User: The target is a DUF1971 domain-containing protein from Rhodobacterales.

Target sequence: MTDMLPKNAVHYATSRFTHETLPDKLRKDHSTKAGVWGLLVVQSGELLLRREDKEDFVITAGEVAVFAPQEVHSIEAMDNVEFEVQFHRQEAPDAA

Starting nanobody, numbered sequentially like the target: QVQLVESGGGLVQAGGTLKLSCAASGSTSSILAMAWYRQAPGKQRELVASIVINGNTYYADSVKGRFTISKDNAENTLYLRMNSLKPEDTAVYYCKANAFEGGRNQLYWGQGTQVTVSS

Modelled complex:
């Protein structure tokens, strides 16, 4: 399984959220495109990351968590959370 | 496995400056973020500042504008430059690394370095 953030994945976008601004579609099961990794970074409060067929992760201030490309996941924001998702792109290994 | 060793703590008068270092060794390529935490006697350990692999930094409100976190990627060394120190900054300062390996969050902590700020 590709359960590691590749060293050659390049940060290309950041989306910032609070408990109030987190879109409903991110609270529901969804996935990223092929080659797109997400790094969750929590500034304050806590959130829960659910990933398909893996243990749930509670993430608090000063912690990070990863979700893999095309992996179904959802985010549950708890309390007065402030966090961001830093998206990283790896060149598609199977472009042909 | 990651090992973290802090240094640079000590006794300083209020208003003074210190620079803490945290040398990381071992499987450092798996590190996604590093942070400084501190724990004063009788209090819970609290986040001071963190830095993520893309270079973004985050600071606790109580230290914003006075402390600067940075990382030397070539030396795998995390720094905390602390200016305008106050007695309430007195604590043991811990280095933390957050790594991602085998589908798991992995947390590594140093043993801590004492910072004492006298009035």
């Amino acid at each position: 399984m590709t359960d590691m953030l590749p060293k050659n994945a390049v940060h290309y976008a950041t989306s910032r959220f609070t408990h109030e601004t987190l879109p409903d579609k991110l609270r529901k099961d969804h996935s990223t495109k092929a080659g797109v990794w997400g790094l969750l970074v929590v500034q304050s409060g806590e959130l829960l990351l659910r990933r398909e067929d893996k243990e749930d992760f509670v993430i608090t201030a000063g912690e990070v968590a990863v979700f893999a490309p095309q992996e179904v996941h959802s985010i549950e924001a708890m309390d007065n959370v402030e966090f961001e998702v830093q998206f990283h792109r790896q060149e598609a290994p199977d472009a042909a | 496995q990651v090992q973290l060793v802090e240094s640079g703590g000590g006794l300083v008068q209020a208003g003074g400056t210190l620079k803490l270092s945290c040398a990381a060794s071992g499987s450092t390529s798996s590190i996604l973020a590093m942070a400084w935490y501190r724990q004063a006697p009788g209090k819970q350990r609290e986040l001071v500042a963190s830095i993520v692999i893309n270079g973004n930094t985050y600071y606790a409100d109580s230290v914003k504008g006075r402390f600067t976190i940075s990382k030397d990627n070539a030396e795998n060394t995390l720094y905390l430059r602390m200016n305008s120190l106050k007695p309430e900054d007195t604590a043991v300062y811990y280095c933390k690394a957050n790594a991602f390996e085998g589908g798991r969050n992995q947390l590594y902590w140093g043993q801590g370095t004492q910072v004492t700020v006298s009035s």

Model: All structures and binding effects here are computed rather than measured, and they may be mistaken.

User: The first step changes the binder's Ile53 to Asn in CDR2 and Gly103 to Lys in CDR3. What happens?

Model: This variant is predicted to bind more weakly, so the starting design remains the baseline. Ile53 only grazes the target's Leu5, whereas Gly103 hydrogen-bonds through its backbone to the target's Asp3 and Arg51. The variant has no reliable modelled position on the target, and neither edit can be blamed alone.

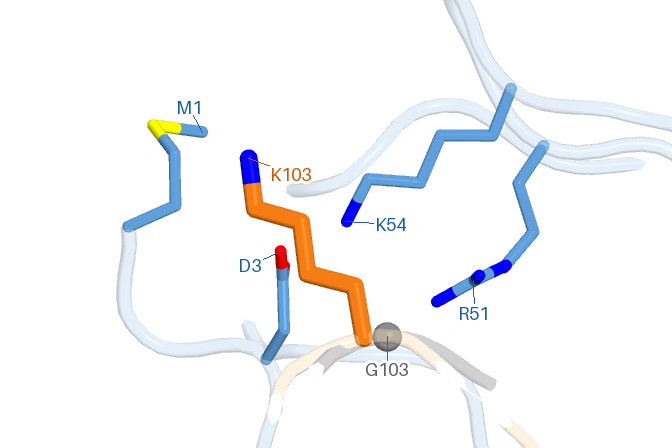
Gly103 to Lys, overlaid on the earlier pose near Asp3, Arg51 and Lys54, with the old side chain gray, the new orange and target residues blue. Dashes in these pictures mark polar contacts in a single prediction; the text counts only contacts that most of the models share.

User: What about Tyr58 to His in CDR2?

Model: Predicted binding is about the same, and Tyr stays. Tyr packs against the target's Val41, Gln43 and Glu84 and hydrogen-bonds to Glu84 and Gln86. The smaller His reaches only Gln43, packing there and bonding to its backbone. Gains elsewhere, including a salt bridge from the binder's Lys96 to the target's Glu63, may compensate.

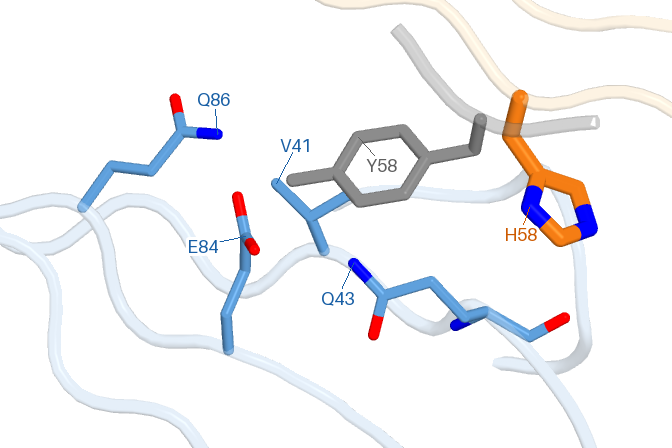
Tyr58 to His beside the target's Val41, Gln43, Glu84 and Gln86.

User: And Asn98 to Gln in CDR3?

Model: The design is predicted to bind more tightly and becomes the baseline. Both amides pack on the target's Val64 and hydrogen-bond to its backbone, but Gln, one carbon longer, also lies against Glu63. The binder's Lys96 trades a bond to the target's Gly62 backbone for a salt bridge with Glu63. Extra reach along this strand plausibly helps.

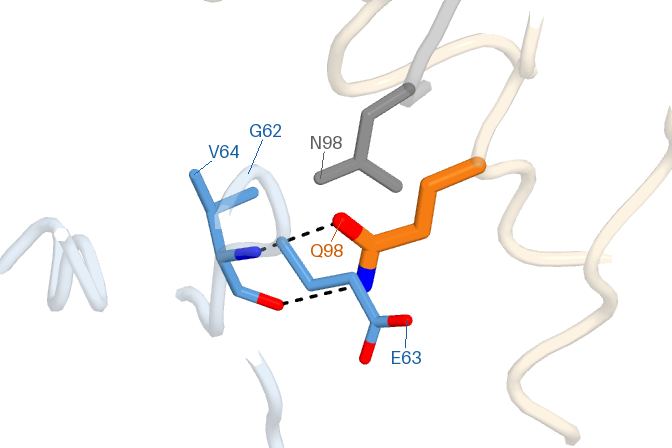
Asn98 to Gln with the target's Gly62, Glu63 and Val64.

User: How does Asn105 to Arg in CDR3 fare?

Model: It is predicted to bind more weakly and is dropped. Asn rests against the target's Phe57, while the Arg variant cannot be placed with confidence. A long, charged side chain may fit poorly here, but there are no dependable contacts to confirm that.

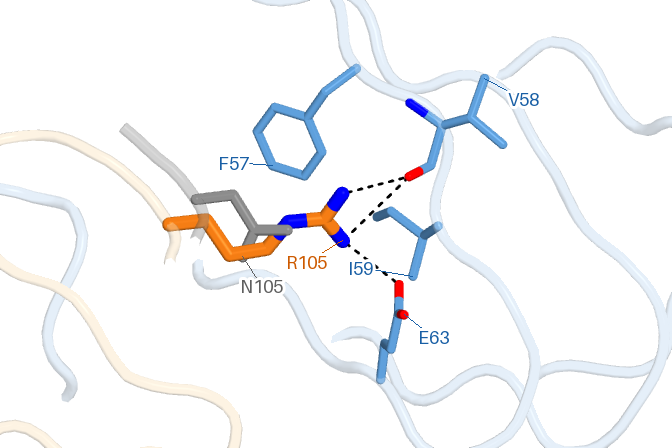
Asn105 to Arg near the target's Phe57, Val58, Ile59 and Glu63.

User: What does Asn54 to Thr in CDR2 do?

Model: Tighter binding is predicted, so Thr joins the baseline. Like Asn, it packs on the target's Leu39 and hydrogen-bonds to Gln86. A bond to the target's His88 disappears, as does one from the binder's Asn56 to Gln86, so the contacts don't explain the gain. Thr's methyl group may suit the nonpolar Leu39.

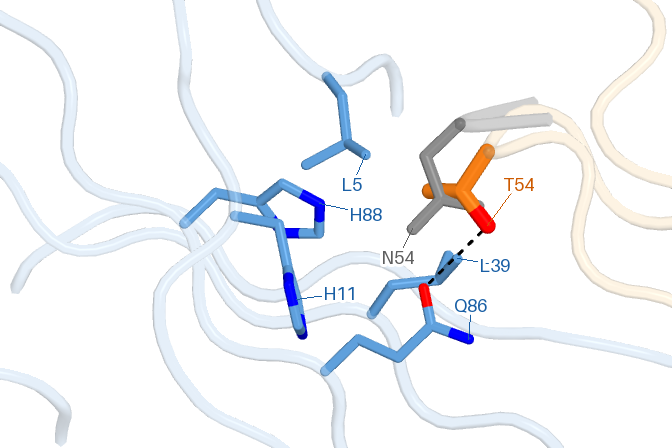
Asn54 to Thr among the target's Leu39, Gln86 and His88.

User: What if CDR1 gets Leu32 to Tyr?

Model: Predicted binding hardly moves, and Leu stays. Leu packs against the target's Met4 and Val64. Tyr keeps those contacts, adds Val66 and hydrogen-bonds to the backbone of Asp3 and Leu5. Burying a hydroxyl costs its bonds to water, which may cancel the benefit.

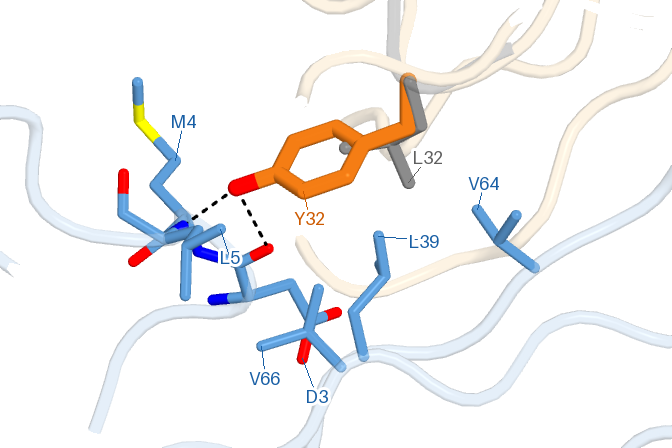
Leu32 to Tyr with the target's Asp3, Met4, Leu5, Val64 and Val66.

User: This step pairs Tyr58 to Ile with Asn105 to Gln. What is the result?

Model: Together they are predicted to bind more tightly, and both enter the baseline. Ile keeps packing on the target's Gln43 but gives up Tyr's contacts with Val41, Glu84 and Gln86. Gln105, like Asn, rests on the target's Phe57. The binder's Ser50 now bonds to the target's Gly62 backbone, and its Asn56 regains Gln86, although some packing elsewhere is lost. CDR2 may settle better, but the credit cannot be divided between the edits.

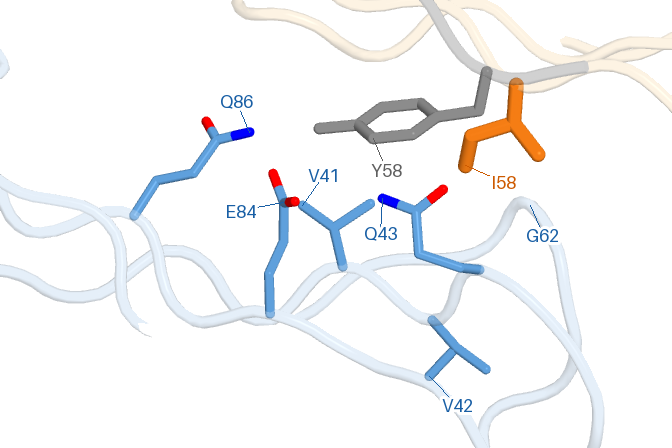
Tyr58 to Ile near the target's Val41, Gln43, Gly62, Glu84 and Gln86.

User: Does Ser30 to Asn in CDR1 matter?

Model: The prediction is essentially unchanged, so Ser remains. Either residue only brushes the target's Met4, suggesting a position at the rim of the interface.

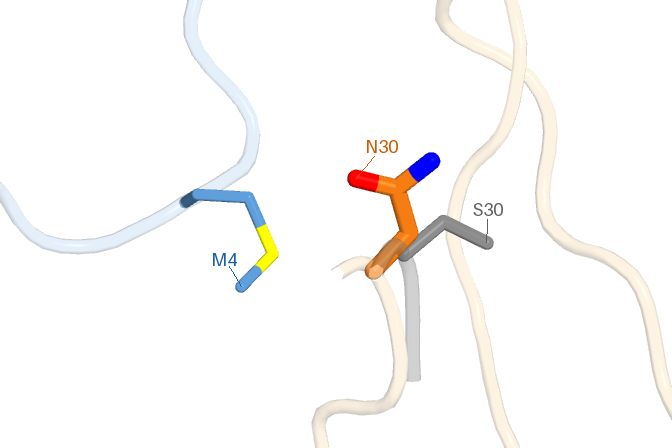
Ser30 to Asn near the target's Met4.

User: What about reversing an earlier edit, with Thr54 to Asn?

Model: The reversal is predicted to bind more weakly, and Thr is kept. Both residues pack on the target's Leu39 and bond to Gln86. The preference for Thr thus holds in this baseline too, perhaps because its compact, branched shape fits better.

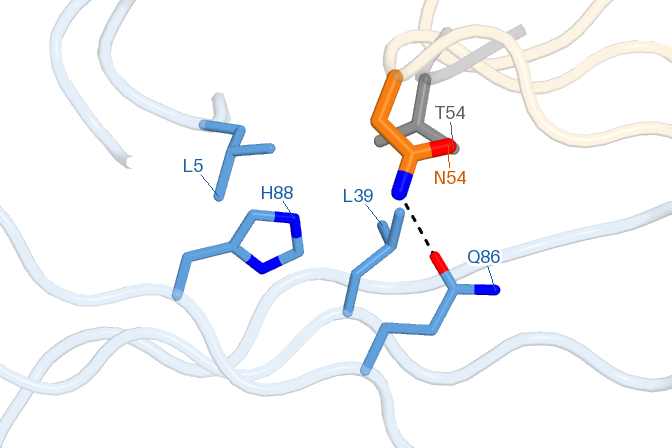
Thr54 to Asn beside the target's Leu39, Gln86 and His88.

User: And Gly103 to Gln?

Model: Weaker binding is predicted, so Gly stays. Its backbone bonds to the target's Asp3 and Arg51 vanish, and Gln merely skims Asp3 and Lys54. The binder also loses Arg104's salt bridge to the target's Glu55 and Asn56's bond to Gln86. The loop probably needs glycine's flexibility or small size, which would also fit the earlier Lys variant.

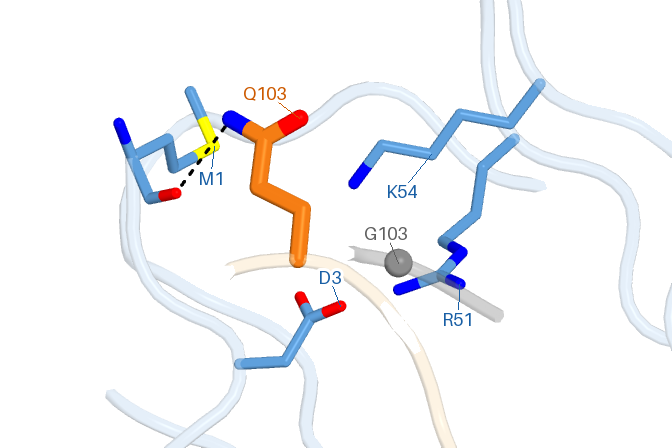
Gly103 to Gln near the target's Asp3, Arg51 and Lys54.

User: How does Ile58 to Ser compare?

Model: It is predicted to bind more weakly and is set aside. Ile packs on the target's Gln43, while Ser makes no lasting contact. The binder's Ser50 and Gly103 also lose their bonds to the target's Gly62 and Asp3, respectively. Tyr, His and Ile all reach Gln43, so Ser is probably too small.

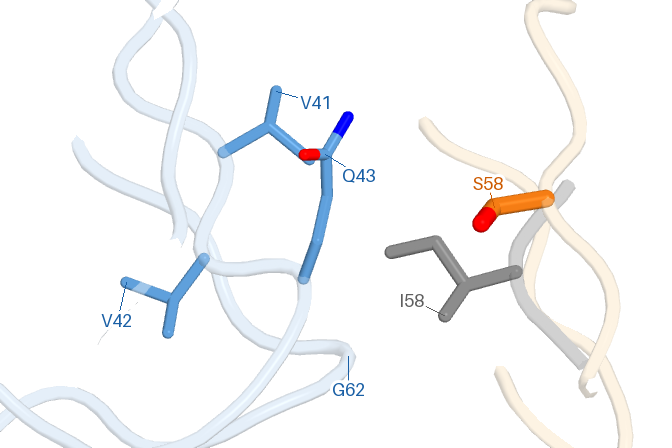
Ile58 to Ser with the target's Val41, Gln43 and Gly62.

User: What comes of Phe100 to Ile in CDR3?

Model: The two are predicted to bind about equally, and Phe is retained. Ile preserves packing on the target's Asp3 and Phe57 but misses Ala65, and the binder's Gly103 loses its backbone bonds. The contacts don't explain why these losses cost so little, but an aromatic ring seems optional.

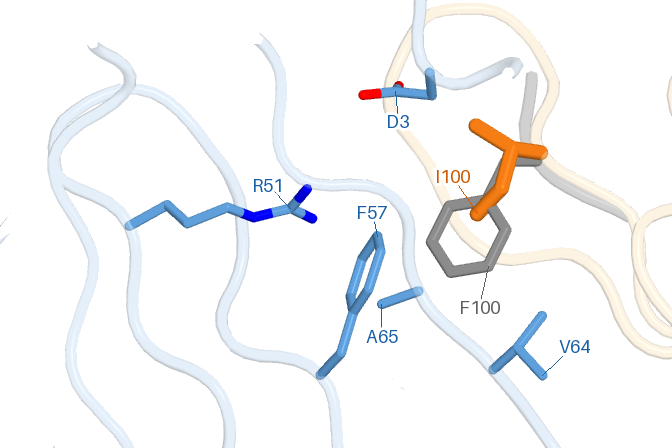
Phe100 to Ile among the target's Asp3, Phe57 and Ala65.

User: And Thr54 to Leu?

Model: This variant is predicted to bind far more weakly and is discarded. Leu touches the target's Leu5 in place of Leu39, and its side chain cannot hydrogen-bond to Gln86. The binder's Gly103 also loses its bond to Arg51. The site appears to need a small polar residue, as both Thr and Asn are.

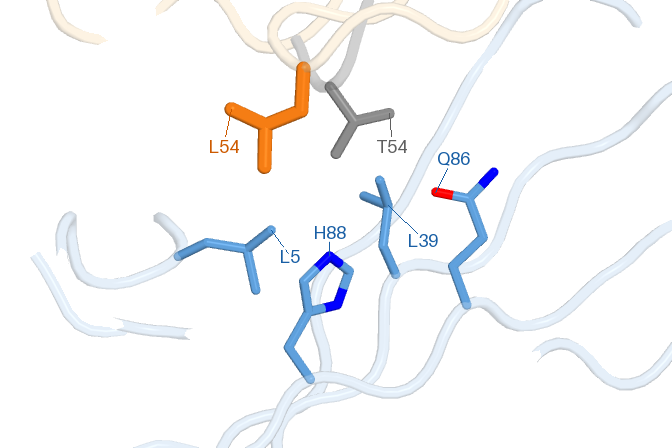
Thr54 to Leu near the target's Leu5, Leu39 and Gln86.

User: What does Asn56 to Thr in CDR2 bring?

Model: With Thr, the design is predicted to bind more tightly, making it the new baseline. Both residues hydrogen-bond to the target's Gln86, so the contacts offer no clear reason. Asn's bond comes and goes between variants, and the less flexible Thr might hold it more steadily.

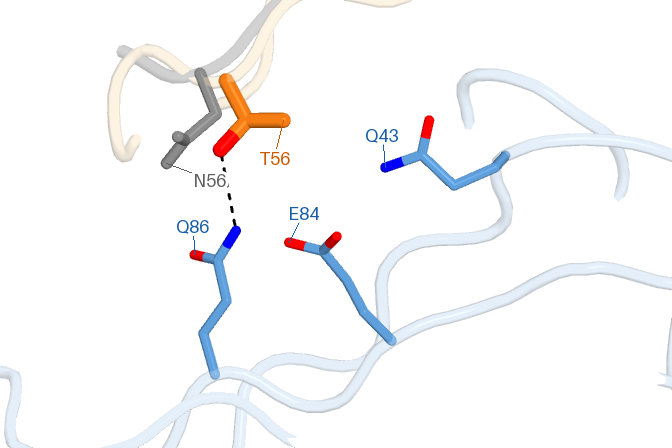
Asn56 to Thr with the target's Gln43, Glu84 and Gln86.

User: How does Ser30 to Asn behave on this baseline?

Model: Again, predicted binding is much the same, and Ser stays. Both residues just graze the target's Met4. Elsewhere, the binder's Arg104 gains packing on Glu55 while its Gly103 loses the bond to Arg51.

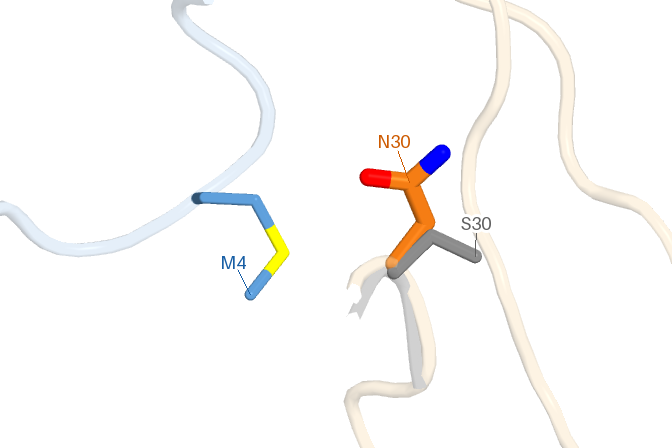
Ser30 to Asn beside the target's Met4.

User: What about Ser29 to Glu together with Ser30 to Asn?

Model: The pair leaves predicted binding roughly level and is not adopted. Before and after, both CDR1 positions have only glancing contact with the target's Met4, so even an added charge probably has little to engage.

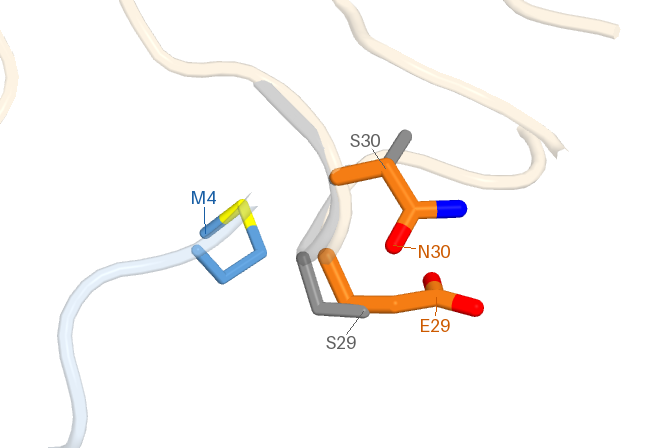
Ser29 to Glu and Ser30 to Asn near the target's Met4.

User: Which design is best overall?

Model: It carries Asn54 to Thr, Asn56 to Thr, Tyr58 to Ile, Asn98 to Gln and Asn105 to Gln. It is predicted to bind far more tightly than the start, with a confidently modelled interface.

Final sequence: QVQLVESGGGLVQAGGTLKLSCAASGSTSSILAMAWYRQAPGKQRELVASIVITGTTIYADSVKGRFTISKDNAENTLYLRMNSLKPEDTAVYYCKAQAFEGGRQQLYWGQGTQVTVSS

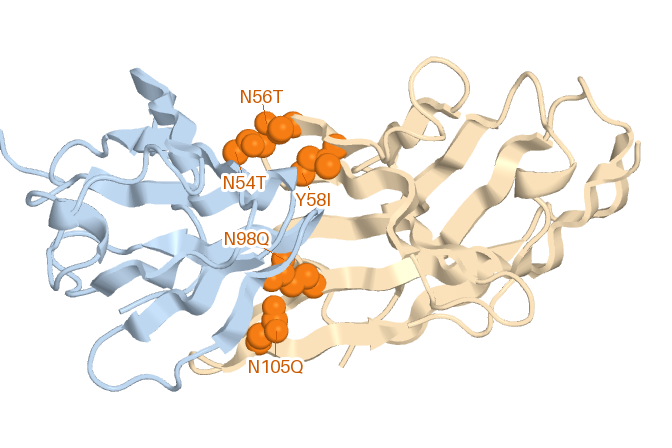
The final complex, with the target pale blue, the binder pale orange and side chains that differ from the start as orange spheres.

User: What does this target want from a binder?

Model: In CDR2, the predictions favor small hydrogen-bonding side chains facing the target's Gln86, with Thr preferred at binder positions 54 and 56. Position 58 needs enough bulk to pack on Gln43, as Ile has.

Along the target's strand from Gly62 to Val66, they favor the binder's Ser50 and Gln98 bonding to the backbone, Lys96 pairing with Glu63, and Leu32 and Val52 covering Val64. Further along CDR3, they favor a hydrophobic residue at 100 and a neutral amide at 105 against the target's Phe57, with Gly103 bonding to Asp3 and Arg51. The binder's Arg104 pairs with Glu55, though no edit tests it.

The predictions argue against Leu at binder position 54, Ser at 58, long side chains at 103 and Arg at 105. The edits tried at 29 and 30 make little difference.